The starting design is an antibody Fv modelled against a glutaredoxin domain-containing protein from Frigidibacter. Its light chain sits against a target helix, while its heavy chain covers the following loop and a neighbouring strand.

Target: MSHNHIELFTTPTCPDCVILKRWLEAQGLVYIERDLRNPGIAEEARRRTGLRIAPITIIDGKALWGPAADQIARLRPLIGVAHAD

Starting design: VH: EVQLQESGPSLVKPSQTLSLTCSVTGDSITDAVWSWIRKFPGNKLEYMGYIFVDGDTYYHPSLKSRISITRDTSKNQYYLQLNSVTTEDTATYYCARNGSNYWGQGTSVTVSS VL: DIVLTQSPATLSVTPGDSVSLSCRASQSVGTYLHWYQQKSHESPRLLIKYASTRASGIPSRFSGSGSGTDFTLSINSVETEDFGMYFCQQDKSDVRTFGGGTKLEIK

Folding the sequences together gives this model.
């Protein structure tokens, strides 16, 4: 059941983060939100991925970044949802 | 399924460069962080370094002057180069994907005259 | 470097015994402490991540606890497949380090 472990690194004013959260919730997917405004969380994200800019999605050790639409396109085959978007 | 496989020489002479390849199947190497880890005789494990999703690298400070980790995304491979090896570099070398439980089977390298 | 000290170095037990393995960090790692198992001729296998979370597919007899500098891996009712090496590993810093390991062997 490894495909339910999703972490989403966000900031409070990130429009793409809102799009991603809404999409994940529409798929019925559980995720853990991590706030990049917290310096400890931001440093963790950097150590784990090298990335600094929200949104960052981690699913089963993969790190997805960039605009929400690009991330959603890459998430579809990873989560096994064939119909949801 | 993601699979990793190390390849390269099993014997390297002192002062030469150790070159290893990690071949990755079942996933694209641009979506994860990939590392090299080694296990010395006596069961001591060491993270040597890793390559981030954007291609930037981090190296253990003790190796920084002689290590290079690179990747070729068209071949879905990443590489270790360790220059100026000594017998203290004798170890089993692993490639691994960070943030997951995917490791290669390991390749034994002996540095000896 | 953050040094991880594991004890005991060797633990000899009979299948069915319950055991605890210790890992102590030279400075706080928060909960950025992970446990691996390595059997002979195999690659390391992640058991516990972030001090207490079992990795996918790991039997419930494995559990982890602790934070800061003092961590424990517990195995309830050791099975014959559990014998091997156990390593703790921290990624609180960019210089990720492993402990020296505990060998779990049959008595």
């Amino acid at each position: 059941m490894s495909h339910n472990h999703i972490e989403l690194f966000t900031t409070p004013t990130c429009p793409d983060c809102v799009i991603l959260k809404r999409w994940l919730e529409a798929q019925g997917l559980v995720y853990i939100e991590r706030d990049l405004r917290n310096p400890g969380i931001a440093e963790e994200a950097r150590r784990r991925t090298g990335l600094r800019i929200a949104p960052i999605t981690i699913i089963d050790g993969k790190a997805l970044w960039g605009p929400a639409a690009d991330q959603i396109a890459r998430l579809r085959p990873l989560i096994g949802v064939a119909h949801a978007d | 399924e993601v699979q990793l496989q190390e390849s390269g020489p099993s014997l390297v002479k002192p002062s030469q460069t150790l070159s290893l390849t990690c071949s990755v199947t079942g996933d694209s190497i641009t979506d994860a962080v990939w590392s090299w880890i080694r296990k010395f005789p006596g069961n001591k494990l060491e993270y040597m370094g890793y390559i981030f999703v954007d291609g930037d690298t981090y190296y253990h400070p003790s190796l920084k002057s002689r290590i290079s980790i690179t990747r070729d995304t068209s071949k879905n491979q990443y590489y270790l180069q360790l220059n100026s090896v000594t017998t203290e570099d004798t170890a089993t070398y692993y490639c691994a994907r960070n943030g997951s439980n995917y490791w290669g089977q390991g390749t034994s390298v002996t540095v000896s005259s | 470097d953050i040094v991880l000290t594991q004890s005991p170095a060797t633990l000899s037990v009979t299948p069915g015994d319950s055991v605890s393995l210790s890992c102590r960090a030279s400075q706080s790692v928060g909960t950025y402490l992970h446990w691996y198992q390595q059997k002979s001729h195999e690659s390391p296998r992640l058991l516990i991540k972030y001090a207490s979370t079992r990795a996918s597919g790991i039997p419930s007899r494995f559990s982890g606890s602790g934070s800061g500098t003092d961590f424990t891996l517990s195995i309830n009712s050791v099975e014959t497949e559990d014998f091997g090496m156990y390593f703790c590993q921290q990624d609180k810093s960019d210089v990720r380090t492993f402990g020296g390991g505990t060998k779990l062997e049959i008595k």

All structures and outcomes here are computed, and none has been tested by experiment. Antibody residues carry H: (heavy) or L: (light) and are numbered sequentially along each chain; unprefixed residues belong to the target.

On the helix, L:Tyr32 meets Glu44, L:Asp94 pairs with Arg46, and L:Asp91, L:Lys92 and L:Arg96 hydrogen-bond to Arg47. H:Val33, H:Phe52 and H:Val53 cover Thr49 through Leu51, while H:Asp27, H:Asp31 and H:Arg97 reach Asp60 through Ala63. Each candidate mutates the incumbent, the best design so far, and its mutations carry forward only if it takes over.

## Candidate 1: H:Val33Phe

H:Val33 rests against Thr49. What happens with a phenylalanine there?

Prediction: Computed binding goes down sharply. No reliable complex emerges, perhaps because the ring needs more room than valine's spot offers.

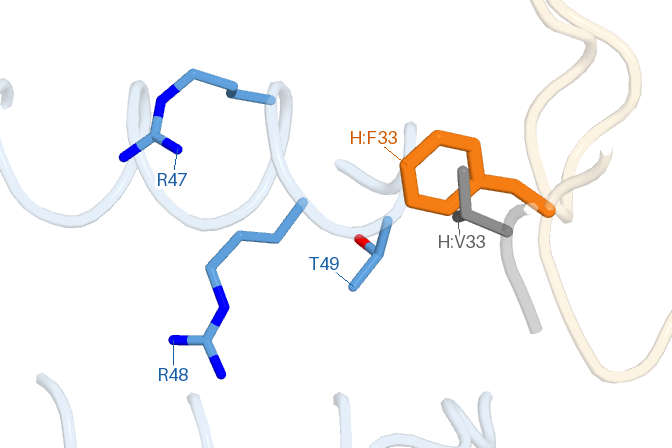
H:Val33Phe, with the old side chain gray, the new one orange, and target residues Arg47, Arg48 and Thr49 blue. Here and below, any dashes link polar atoms that lie close in one sampled model; a bond that most other predictions lack is treated as absent in the text.

## Candidate 2: L:Asp94Val

L:Asp94 forms a salt bridge with Arg46 but sits near the negative Glu43. How does a neutral valine fare?

Prediction: The calculation strongly disfavors it and cannot place the antibody confidently. Losing the salt bridge probably outweighs any relief from repulsion.

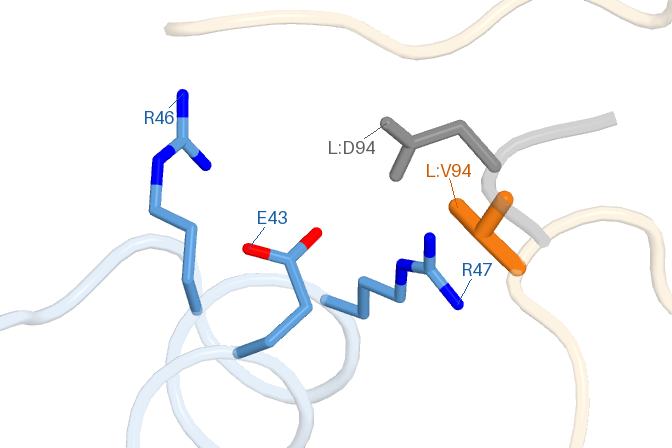
L:Asp94Val with target Glu43, Arg46 and Arg47.

## Candidate 3: H:Asp27Glu + L:Lys49Ala

H:Asp27 pairs with Lys62, while framework residue L:Lys49 has no consistent target partner. What if the acid lengthens and the lysine shrinks?

Prediction: The pair is heavily disfavored. The docking becomes uncertain, and this candidate alone cannot show which mutation is responsible.

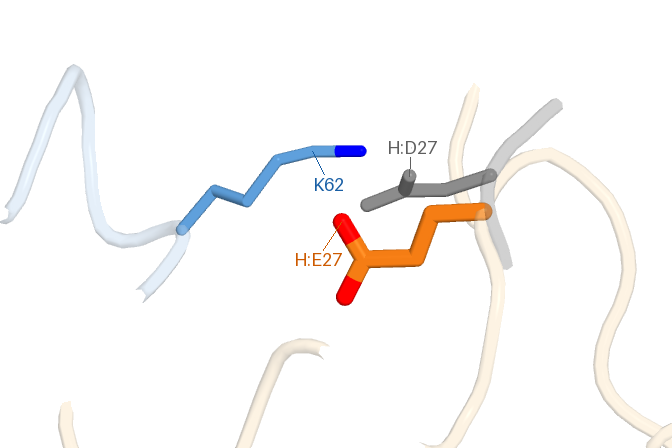
H:Asp27Glu with target Lys62.

## Candidate 4: H:Asp27Glu

What does lengthening Lys62's salt-bridge partner do by itself?

Prediction: Computed binding holds about level, and the incumbent stays. The glutamate only grazes Lys62, but H:Asp31 picks up the salt bridge and H:Arg97 gains a hydrogen bond to the Gly61 backbone, plausibly compensating. That implicates L:Lys49Ala, alone or in combination, in the previous drop, though its contacts don't explain why.

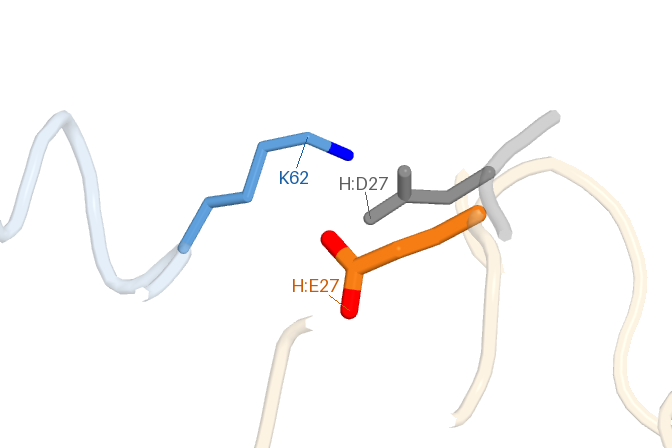
H:Asp27Glu beside target Lys62.

## Candidate 5: L:Tyr32Phe + L:Ser93Gly

L:Tyr32 lies against Glu44 and hydrogen-bonds to it; L:Ser93 brushes Arg47. What follows when both hydroxyls go?

Prediction: Computed binding falls steeply, leaving no dependable pose. A lost Glu44 hydrogen bond or a loop loosened by glycine could each contribute.

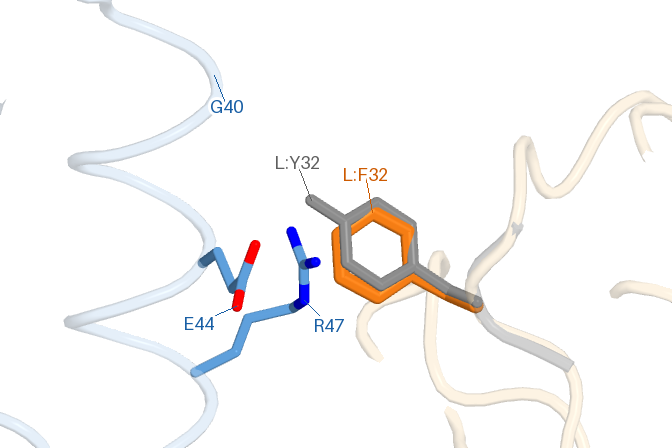
L:Tyr32Phe laid onto the earlier design's pose, with target Gly40, Glu44 and Arg47.

## Candidate 6: H:Val53Leu

H:Val53 in CDR-H2 leans on Leu51. How does the longer leucine compare?

Prediction: It is disfavored by the calculation. Leucine reaches Thr49 and Ala63 as well as Leu51, and H:Asp31 gains a salt bridge to Lys62. These added contacts don't explain the decline, though crowding might.

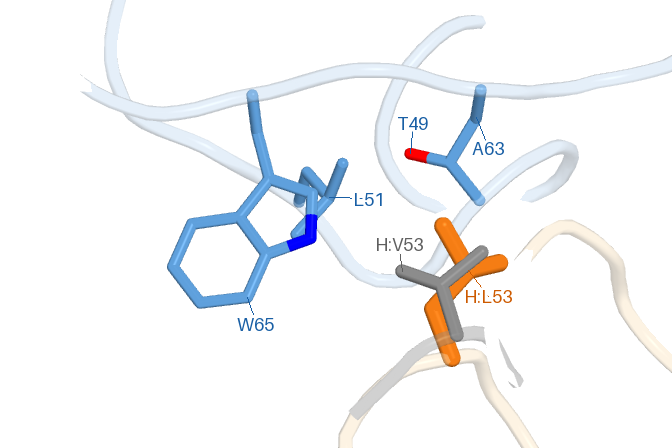
H:Val53Leu among target Thr49, Leu51, Ala63 and Trp65.

## Candidate 7: H:Asp54Gly

H:Asp54 makes only glancing contact with Gly50. What if its side chain is removed?

Prediction: Computed binding goes up, making this the new incumbent. Glycine has no lasting target contact, so the gain may come from removing an unpaired charge or letting the loop settle. Its neighbour H:Val53 now shares a backbone hydrogen bond with Thr49 and reaches Trp65.

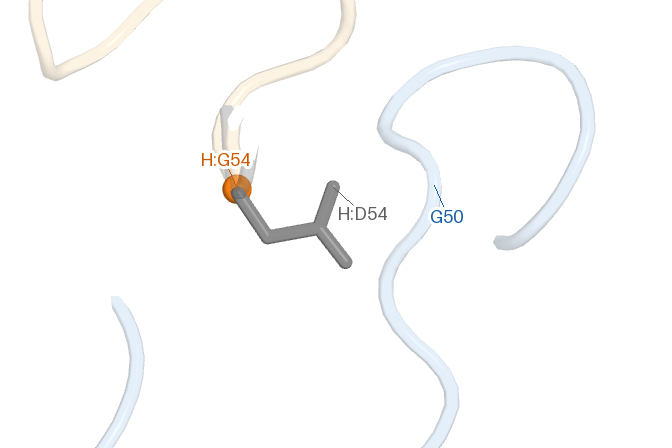
H:Asp54Gly near target Gly50.

## Candidate 8: H:Val53Leu

With glycine next door, H:Val53 contacts Leu51 and Trp65 and bonds to the Thr49 backbone. How does leucine do in this setting?

Prediction: Computed binding goes far down. Leucine touches Thr49, Ala63 and Trp65 but loses Leu51 and the backbone hydrogen bond, suggesting that its bulk displaces the loop.

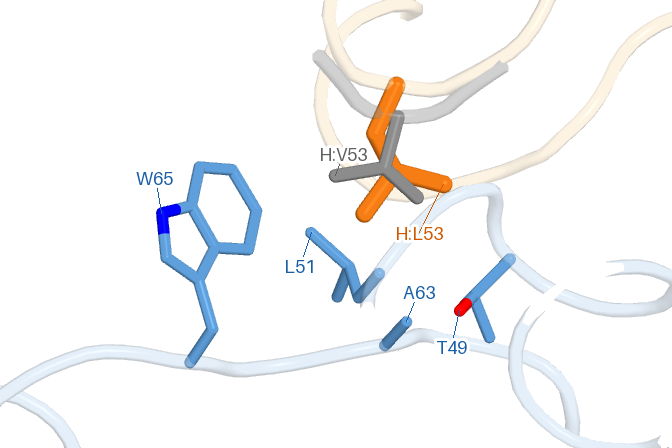
H:Val53Leu with target Thr49, Leu51, Ala63 and Trp65.

## Candidate 9: L:Asp91Arg

L:Asp91 hydrogen-bonds to Arg47 through its backbone. What does reversing its charge do?

Prediction: The reversal is strongly disfavored, and no trustworthy pose remains. A long, positive side chain probably sits poorly near a helix bearing Arg46, Arg47 and Arg48.

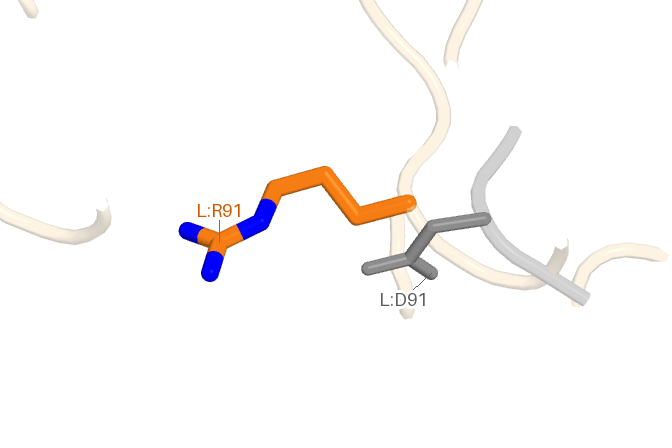
L:Asp91Arg, with no target residue close enough to draw.

## Candidate 10: H:Val33Tyr

H:Val33 still sits against Thr49. What about tyrosine, a ring with a polar tip?

Prediction: The calculation disfavors it by a wide margin and finds no convincing arrangement. Two aromatics now behave alike here, which points to a size limit.

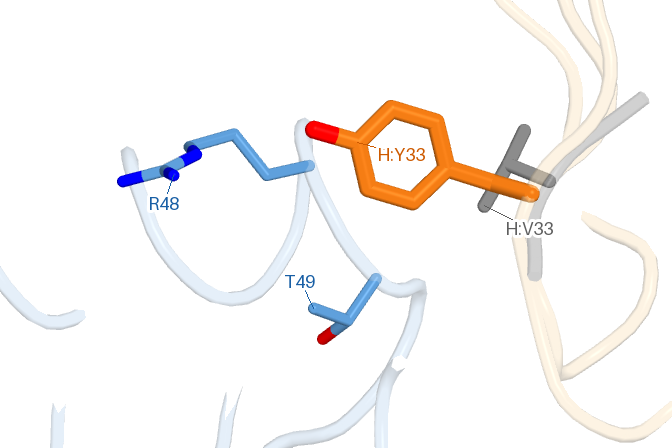
H:Val33Tyr with target Arg48 and Thr49.

## Candidate 11: H:Asp31Tyr

H:Asp31 touches Lys62 and Leu64, shares a backbone hydrogen bond with Ala63, and forms a salt bridge with Arg74. What comes of trading its charge for a ring?

Prediction: Tyrosine is favored and joins the incumbent. It keeps the Lys62, Leu64 and Ala63 contacts, adds packing against Trp65 and Arg74, and hydrogen-bonds to Arg74. The broad ring likely repays the lost salt bridge by covering more surface. Elsewhere, H:Arg97 loses a close like-charge approach to Lys62, and L:Tyr50 loses a hydrogen bond to Arg48.

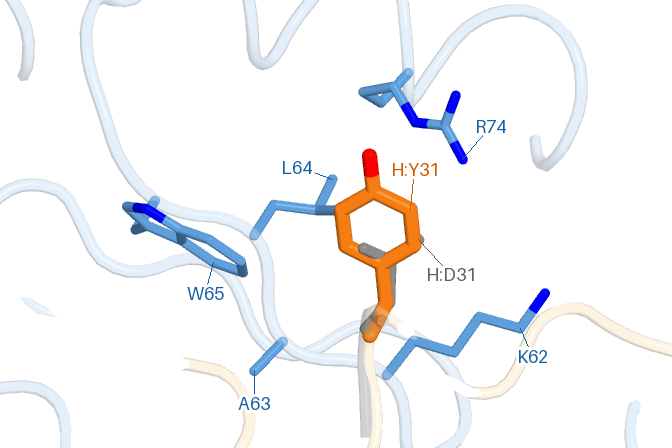
H:Asp31Tyr with target Lys62, Ala63, Leu64, Trp65 and Arg74.

## Candidate 12: H:Phe52Tyr + H:Arg97Ser

H:Phe52 covers Thr49 and Gly50, and H:Arg97 hydrogen-bonds to the Asp60 backbone. What if the ring gains a hydroxyl while the arginine becomes serine?

Prediction: There is a large drop in computed binding. Tyrosine keeps the ring's contacts and L:Tyr50 regains Arg48, but serine has no stable hold on the target. Losing arginine's reach is a plausible cause, though the added hydroxyl could also matter.

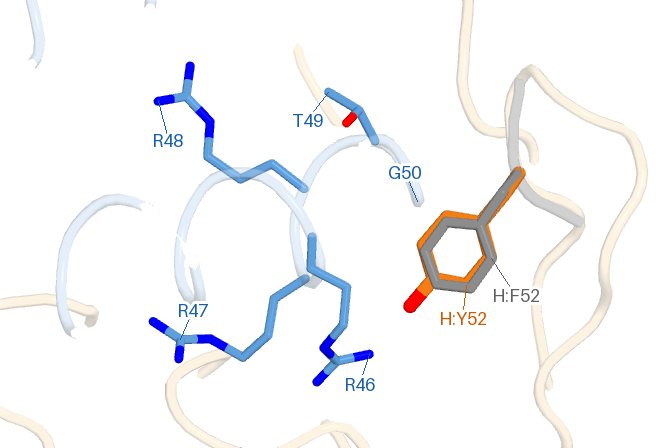
H:Phe52Tyr with target Arg46 through Gly50.

## Candidate 13: H:Val53Ile

H:Val53 retains its Thr49 backbone bond and its packing with Leu51 and Trp65. How does isoleucine, similarly branched but one carbon larger, fit?

Prediction: Computed binding goes down. Isoleucine preserves those contacts and adds packing against Thr49 and Ala63, while a salt bridge the incumbent makes between L:Lys49 and Asp85 disappears. As with leucine, the site seems to prefer valine's size.

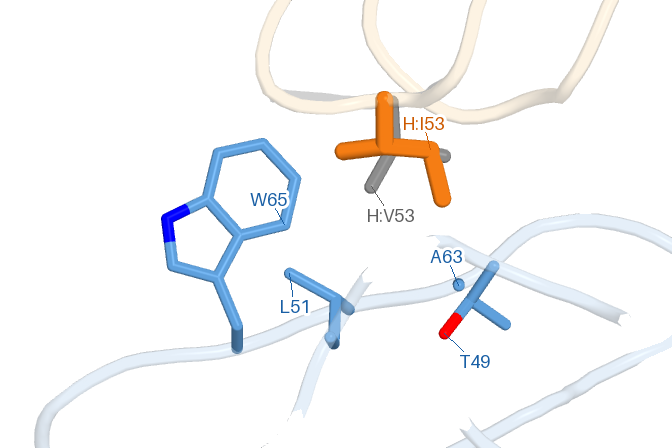
H:Val53Ile among target Thr49, Leu51, Ala63 and Trp65.

## Candidate 14: L:Asp91Gln + L:Asp94Gln

L:Asp91 meets Arg47 through its backbone, and L:Asp94 pairs with Arg46. What happens when both acids become neutral amides?

Prediction: This candidate is strongly disfavored, and its placement is unresolved. Glutamine can hydrogen-bond but cannot form a salt bridge, so the result suggests that CDR-L3 needs negative charge opposite these arginines.

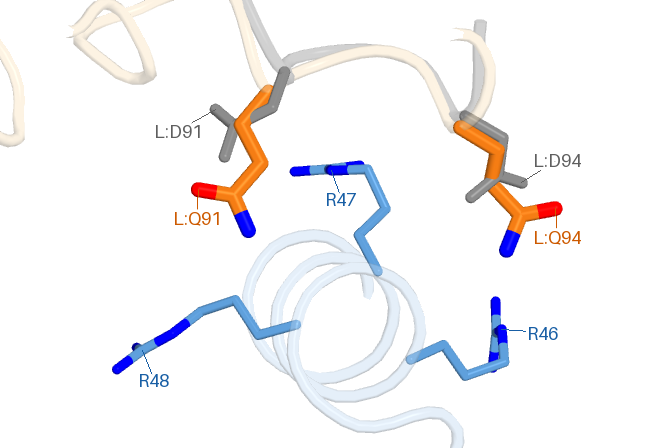
L:Asp91Gln + L:Asp94Gln with target Arg46, Arg47 and Arg48.

## Candidate 15: L:Ser93Tyr

L:Ser93 just skims Arg47. What does a much larger tyrosine do?

Prediction: Computed binding is essentially unchanged, so the incumbent stands. Tyrosine also only skims Arg47, suggesting a peripheral position. The L:Lys49 salt bridge to Asp85 is lost, as is the close approach of L:Asp94 to Glu43.

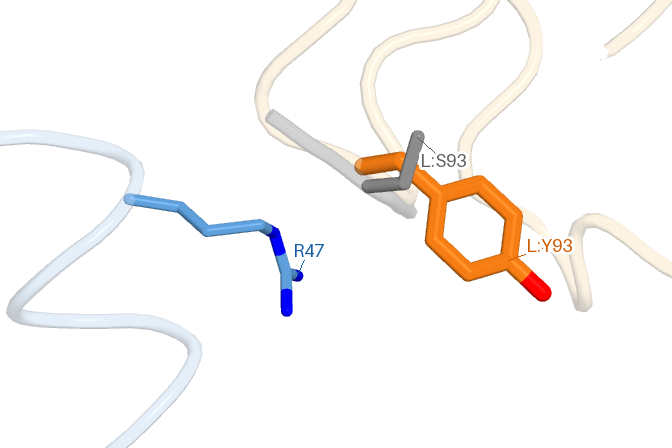
L:Ser93Tyr near target Arg47.

## Candidate 16: H:Gly54Thr + L:Ser93Tyr

H:Gly54 has no regular target contact, and L:Ser93 hardly reaches Arg47. How do threonine and tyrosine fare together?

Prediction: The calculation favors the pair, and both enter the incumbent. Threonine lightly touches Thr49, Gly50 and Leu51, while tyrosine stays marginal to Arg47. H:Phe52 gains packing against Arg47 and H:Val53 against Thr49, although L:Lys49 loses Asp85. Since L:Ser93Tyr alone changes little, threonine probably drives the gain, perhaps by steadying the loop without restoring aspartate's charge.

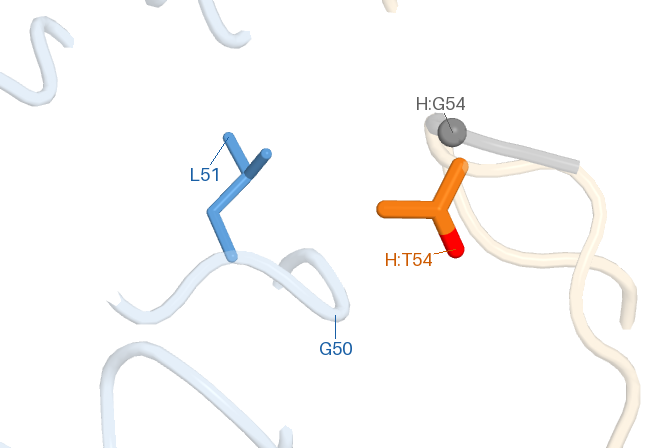
H:Gly54Thr with target Gly50 and Leu51.

## Candidate 17: H:Val33Ala + L:Asp91Glu

H:Val33 contacts Thr49, and the L:Asp91 backbone bonds to Arg47. What if the first shrinks and the second lengthens?

Prediction: Computed binding declines. Alanine leaves Thr49 and merely grazes Arg48, while glutamate keeps the backbone bond. L:Ser56 gains contact with Ala84 and Asp85, and H:Arg97 loses its packing with Gly61. A gap beside Thr49 may be the cost, but neither mutation is isolated.

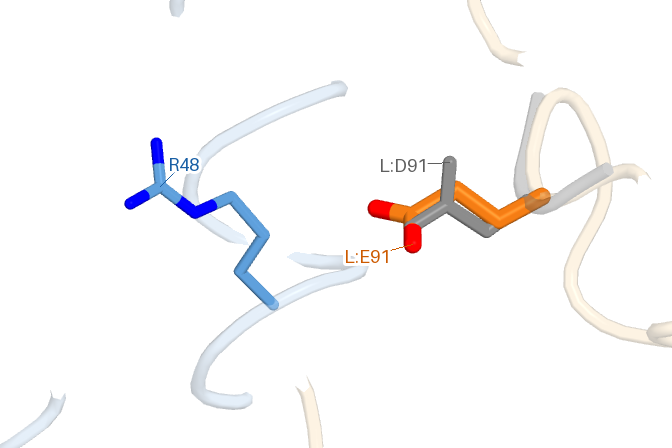
L:Asp91Glu with target Arg48.

## Candidate 18: H:Phe52Ile

H:Phe52 now spans Arg47, Thr49 and Gly50. How does a branched hydrophobe compare with the ring?

Prediction: Isoleucine is heavily disfavored, with no well-defined complex. A flat ring likely covers the backbone around Gly50 in a way isoleucine cannot.

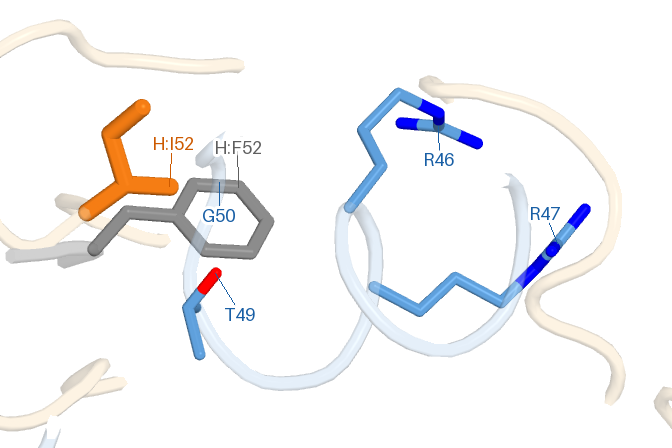
H:Phe52Ile with target Arg46, Arg47, Thr49 and Gly50.

## The resulting design

Candidate 16 is the best overall, with computed binding far above the start. Its net changes are H:Asp31Tyr + H:Asp54Thr + L:Ser93Tyr, and its interface is predicted with confidence.

Final design: VH: EVQLQESGPSLVKPSQTLSLTCSVTGDSITYAVWSWIRKFPGNKLEYMGYIFVTGDTYYHPSLKSRISITRDTSKNQYYLQLNSVTTEDTATYYCARNGSNYWGQGTSVTVSS VL: DIVLTQSPATLSVTPGDSVSLSCRASQSVGTYLHWYQQKSHESPRLLIKYASTRASGIPSRFSGSGSGTDFTLSINSVETEDFGMYFCQQDKYDVRTFGGGTKLEIK

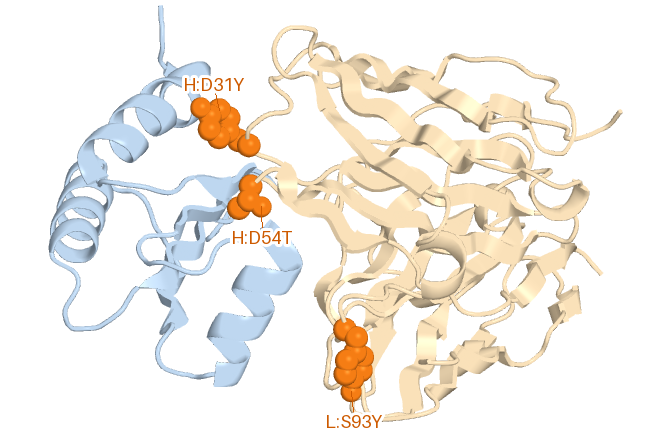
The whole final complex, with the target pale blue, the antibody pale orange, and side chains that differ from the start as orange spheres.

## What this target wants

Along the target's strand, the predictions favor H:Tyr31, which spreads over Lys62, Leu64 and Trp65 and hydrogen-bonds to Arg74. H:Asp27 and H:Arg97 supply polar contacts alongside it, and glutamate is tolerated at H:27.

Around Thr49 through Leu51, they favor a close fit: an aromatic ring at H:52, compact valines at H:33 and H:53, and a small, uncharged residue at H:54, with threonine in the best design.

At the helix, the favored designs keep L:Asp91 and L:Asp94 facing the arginines, L:Lys92 and L:Arg96 bonded to Arg47, and L:Tyr32 on Glu44. L:93 accepts serine or tyrosine.

The predictions argue against removing the CDR-L3 acids, placing rings at H:33, or enlarging H:53, even when that adds contacts. Changes to L:Tyr32, L:Lys49 and H:Arg97 also deserve caution, though each appears only within a disfavored pair.